The target was small ribosomal subunit protein bS16 from Spirochaetota.

Target sequence: MVKIRLKRFGTKKRPYYRIVVAESRNPRDGRVLDEVGLYHPIEKDPEKQIVVKEEQVREWLKRGAQPSETVKRLLNKKNITVK

Starting antibody Fv, numbered sequentially along each chain: VH: QVQLQESGPGLVAPSQSLSITCTVSGFSLDEYMLNWVRQPPGKGLEWLGMIDLEDVATYNSALKSRLSISKDNSKSQVFLKMNSLHTDDTARYYCARLDDGISFYWGQGTTLTVSS VL: DIVLTQSPASLSASVGETVTITCRASGNIYKALAWYQQKQGKSPQLLVYYASSLADGVPSRFSGSGSGTQYSLKINSLQPEDFGSYYCQHGLELPFTFGGGTKLEIK

Nothing here was measured: all structures and effects on binding are predictions.

The first design combined heavy-chain L53D and D99E, and its affinity in silico improved over the starting sequence. L53, in CDR-H2, had only grazed the target's G10. Aspartate formed a salt bridge with R8, rested against T11 and hydrogen-bonded to the backbone of K12, so a negative charge seemed well suited to this basic stretch. In CDR-H3, E99 made backbone hydrogen bonds to the target's R14 and Y16. Neither substitution could be credited alone, and both entered the parent sequence.

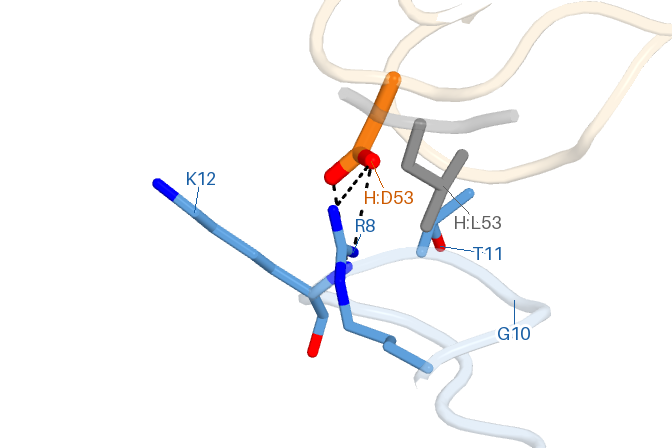
Heavy-chain L53D near R8, G10, T11 and K12, with the old binder overlaid on the new pose (old side chain gray, new one orange, target residues blue). Throughout, dashed lines are the polar contacts of just the one model drawn; a bond that most other predictions lack is treated as absent in the text.

Here's the deal with heavy-chain D53P plus E54A: the pair was predicted to bind worse than the parent sequence. D53 and E54 had both formed salt bridges with the target's R8, and E54 also with K12. Neither proline nor alanine kept a stable contact, so stripping the charge from this loop probably explained the decline.

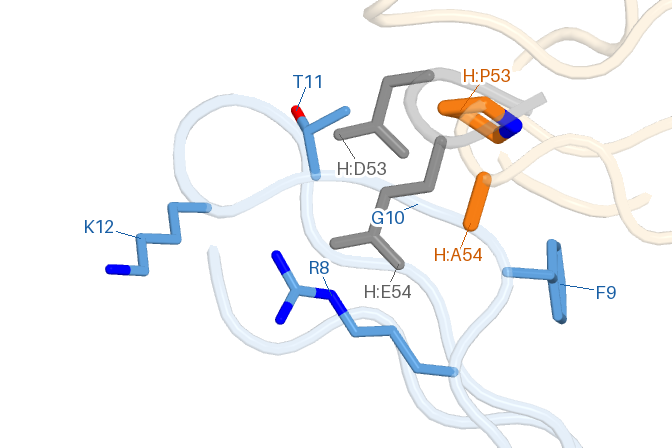
Heavy-chain D53P and E54A beside target residues R8 through K12.

With heavy-chain D100G and G101I, modelled binding was roughly preserved. Both CDR-H3 positions had been only loosely engaged. G100 made a backbone hydrogen bond to the target's Y16, and I101 settled against Y16 and L38, while heavy-chain E99 lost its bond to R14. The changes may have offset each other, and the pair was not kept.

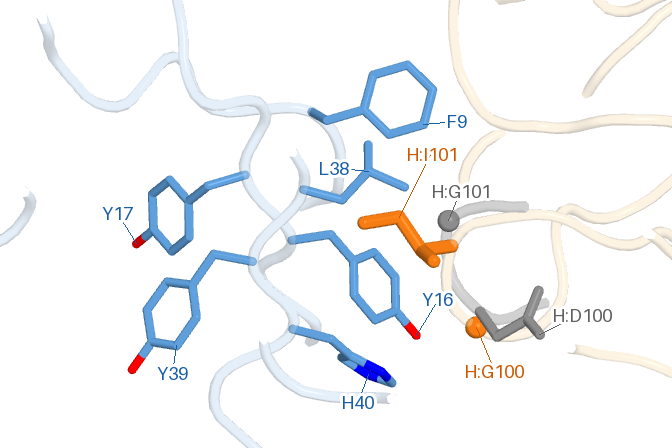
Heavy-chain D100G and G101I with the target's F9, Y16, Y17, L38, Y39 and H40.

Next came light-chain S52D, and the computed verdict was neutral. This CDR-L2 serine had no lasting contact, whereas aspartate formed a salt bridge with the target's K48. Exposed charge pairs often gain little over contact with water, which may have applied here. The parent sequence kept its serine.

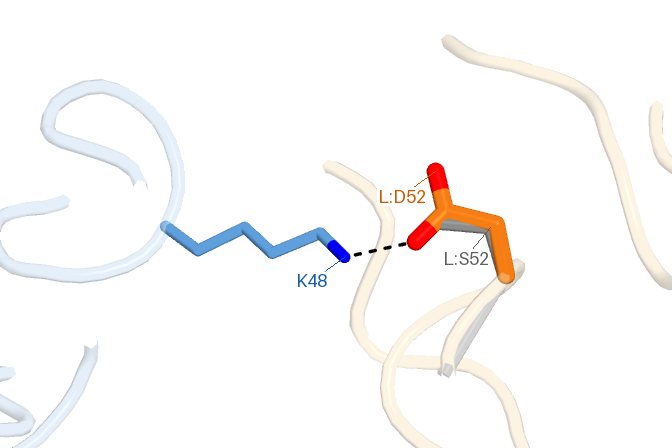
Light-chain S52D and the target's K48, with the old binder overlaid on the new pose.

In silico, the light-chain E93Y variant's affinity declined relative to the parent sequence. E93, in CDR-L3, had formed a salt bridge with the target's K53. Tyrosine still hydrogen-bonded to that lysine and lay against it, but a neutral partner was apparently a poor replacement for a charged one. E93 stayed.

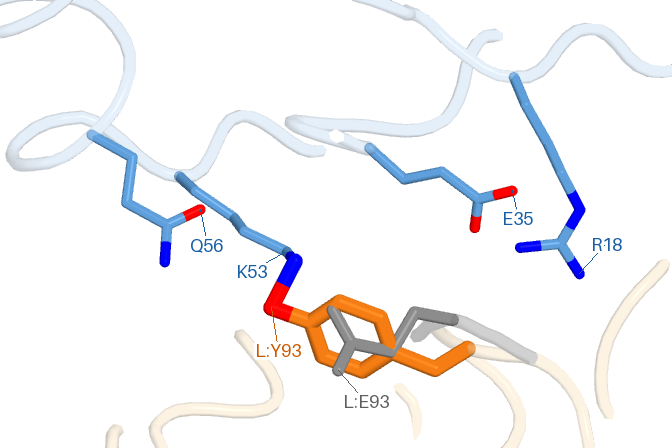
Light-chain E93Y with the target's R18, E35, K53 and Q56.

As for light-chain A32V, it was expected to bind the target better. The CDR-L1 alanine had hardly reached the target's L38, while valine nestled against both L38 and V51. Its extra methyl groups probably filled space beside this hydrophobic patch. The gain came even though heavy-chain E99 lost its backbone hydrogen bonds and light-chain K31 lost a salt bridge with the target's E47. V32 joined the parent sequence.

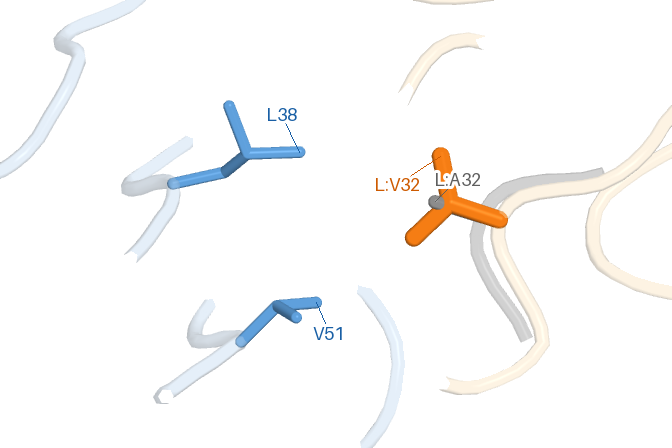
Light-chain A32V beside the target's L38 and V51.

Heavy-chain D100G, now on its own, left predicted binding about the same. Aspartate had made a backbone hydrogen bond to the target's Y16, and glycine made one to H40 instead. As in the earlier pairing, the side chain seemed dispensable, though removing it offered no advantage, and D100 remained.

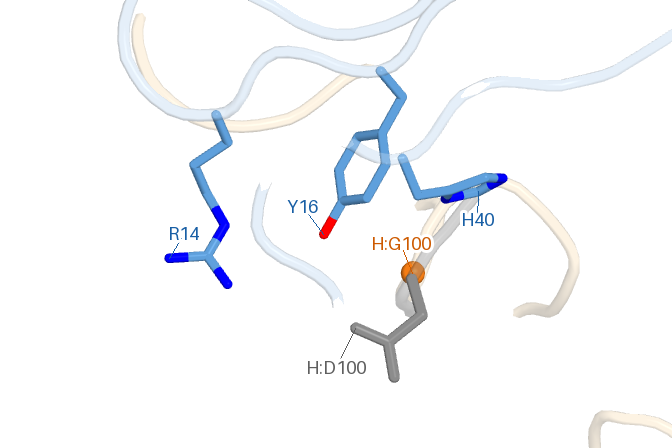
Heavy-chain D100G with the target's R14, Y16 and H40.

Heavy-chain M33L and L98H were evaluated together, with a neutral prediction. In CDR-H1, leucine preserved methionine's contacts with the target's F9 and G10 and added T11. In CDR-H3, histidine leaned on F9 just as leucine had. Heavy-chain E54 lost its salt bridge with K12. The surroundings of F9 appeared to tolerate some variety, but neither substitution was adopted.

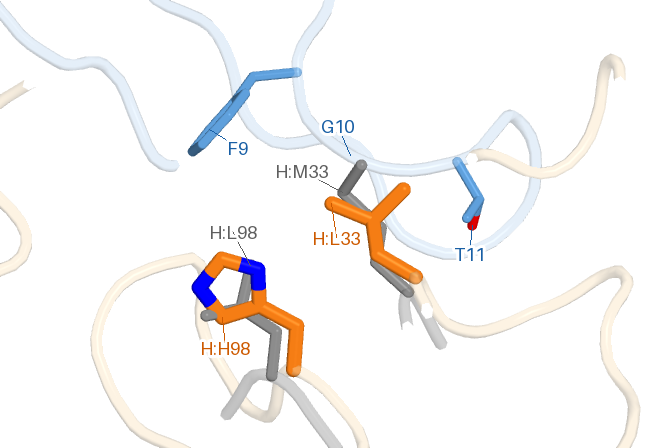
Heavy-chain M33L and L98H around the target's F9, G10 and T11.

The design pairing heavy-chain M33A with light-chain F96W improved on the parent sequence in computed affinity. Alanine gave up most of methionine's contact with the target's F9 and G10, while tryptophan in CDR-L3 met F9 as phenylalanine had. Heavy-chain I102 gained contact with F9 and Y16, and the backbone of light-chain L94 hydrogen-bonded to the target's E35, although light-chain L92 lost its bond to R18. Shrinking one side chain and enlarging another may have improved the fit around F9, but their contributions were not separated. Both were carried forward.

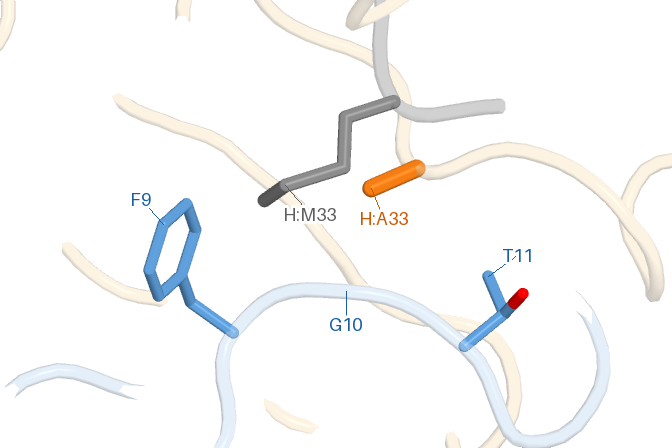
Heavy-chain M33A near the target's F9, G10 and T11.

Here's how heavy-chain Y32N plus D53S fared: it was predicted to bind far worse than the new parent sequence. Y32, in CDR-H1, had lain against the target's R14, whereas asparagine merely brushed F9. Serine replaced the D53 contacts with a hydrogen bond to the backbone of R8, and heavy-chain E54 lost its salt bridge to that arginine. The pose shifted, and new salt bridges from heavy-chain E31 and D52 evidently did not compensate. Either substitution could have driven the loss.

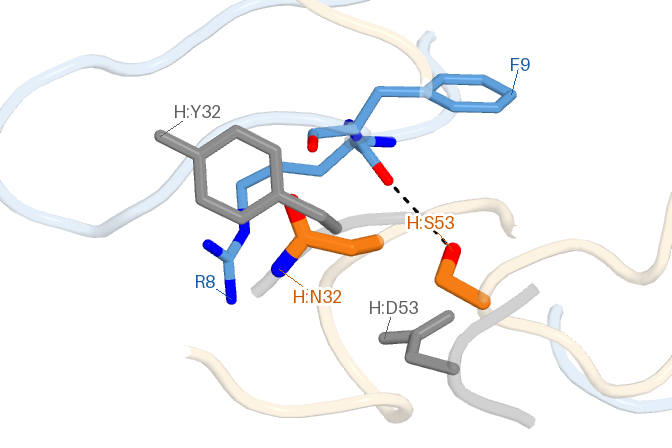
Heavy-chain Y32N and D53S near the target's R8 and F9, with the old binder overlaid on the new pose.

With heavy-chain D53V and light-chain Y50R, modelled binding was greatly diminished. Valine scarcely reached the target's R8, and the neighboring E54 again lost its bridge to it. In CDR-L2, arginine retained tyrosine's contacts with the target's K48 but not its hydrogen bond to Y16. Losing the acidic partner for R8 was a plausible cause, as was placing a positive charge beside a lysine.

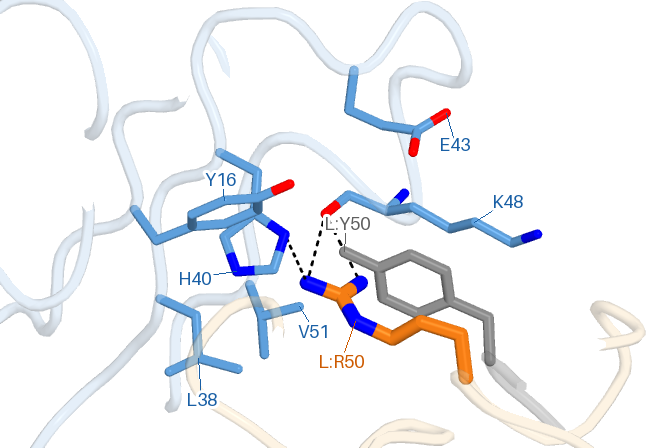
Light-chain Y50R among the target's Y16, L38, H40, E43, K48 and V51.

For heavy-chain D53Y with L98Y, the computed verdict was a large loss. Y53 hydrogen-bonded to the target's R8 and lay alongside it, but the salt bridges from D53 and E54 to R8 were gone. Y98 kept leucine's contact with F9, though its bulk may have carried a cost. Every design that replaced D53 had fared worse, which pointed to its charge, but each had also carried another substitution.

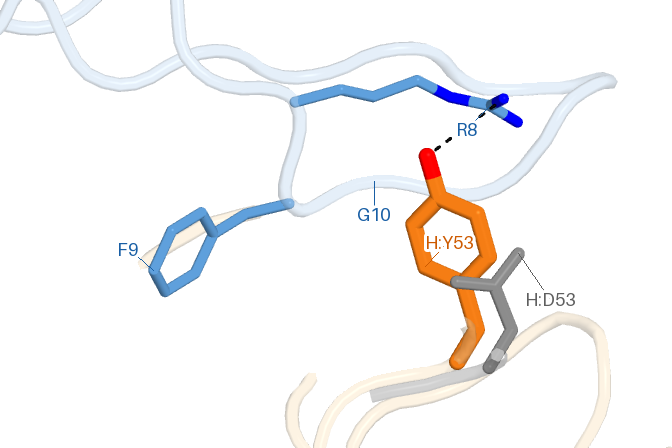
Heavy-chain D53Y with the target's R8, F9 and G10, the old binder overlaid on the new pose.

In silico, the light-chain Y50F variant was on par with the parent sequence. Phenylalanine stayed against the target's K48 but lacked the hydrogen bonds to Y16 and the K48 backbone, while light-chain K31 regained its salt bridge with E47. The hydroxyl thus seemed optional, making the lost Y16 bond an unlikely explanation for the earlier drop in the Y50R design. Y50 was retained.

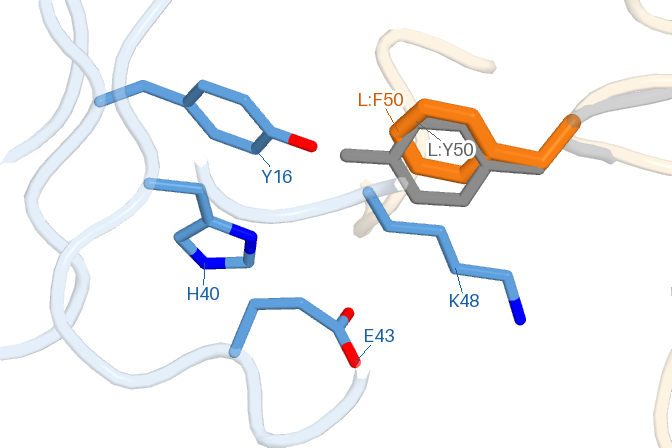
Light-chain Y50F with the target's Y16, H40, E43 and K48.

The story with heavy-chain Y32S was that it was expected to bind far worse. Serine lost the ring's contact with the target's R14 and only skimmed T11. Heavy-chain I102 also came away from F9, and light-chain L94 from R18. This lone substitution showed that the position mattered, perhaps because tyrosine both offered arginine an aromatic face and supported the nearby CDR-H3.

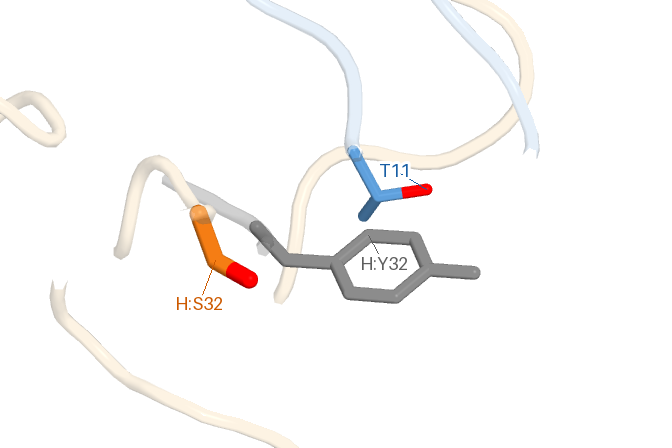
Heavy-chain Y32S beside the target's T11.

Combining heavy-chain Y32L with light-chain G91N sharply diminished predicted binding. Leucine made only glancing contact with the target's T11 and R14, and N91 in CDR-L3 engaged L38 as faintly as glycine had. In heavy-chain CDR-H3, D100 lost a salt bridge with R14, G101 its backbone hydrogen bond to Y16, and I102 its contact with F9. Hydrophobicity alone seemed unable to replace the ring, although G91N may have shared the blame.

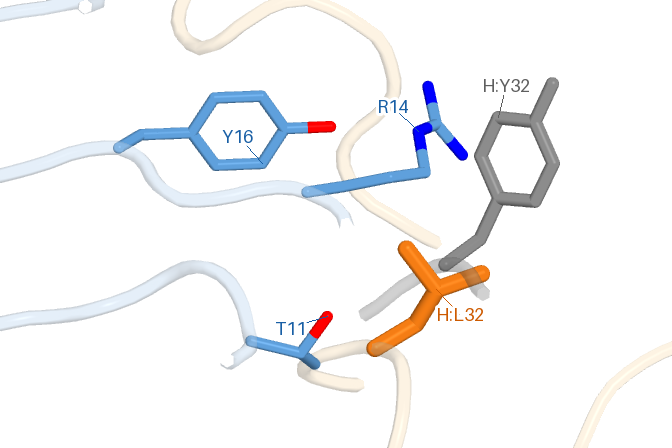
Heavy-chain Y32L with the target's T11, R14 and Y16.

The best design overall carried heavy-chain M33A, L53D and D99E with light-chain A32V and F96W. It was predicted to bind far better than the starting antibody, with a confidently modelled interface.

Final sequence: VH: QVQLQESGPGLVAPSQSLSITCTVSGFSLDEYALNWVRQPPGKGLEWLGMIDDEDVATYNSALKSRLSISKDNSKSQVFLKMNSLHTDDTARYYCARLEDGISFYWGQGTTLTVSS VL: DIVLTQSPASLSASVGETVTITCRASGNIYKVLAWYQQKQGKSPQLLVYYASSLADGVPSRFSGSGSGTQYSLKINSLQPEDFGSYYCQHGLELPWTFGGGTKLEIK

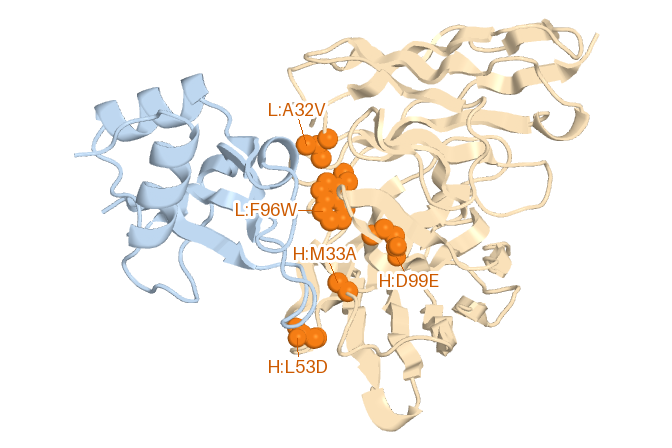
The final complex, with the target pale blue, the binder pale orange and side chains that differ from the start as orange spheres.

Against this target, the predictions favored well-placed acidic side chains: heavy-chain D53 and E54 for the target's R8 and K12, and light-chain E93 for K53. They also favored tyrosine at heavy-chain 32 against R14 and a compact hydrophobe, valine, at light-chain 32 against L38 and V51. The target's F9 was best served by heavy-chain M50, L98 and I102 with light-chain W96, alongside a small residue at heavy-chain 33. Either tyrosine or phenylalanine suited light-chain 50 beside K48.

The changes to avoid were neutralizing those acidic positions and removing the ring at heavy-chain 32. Extra contacts alone were no guarantee: neither another salt bridge to K48 nor a design with added bulk at heavy-chain 101 improved predicted binding.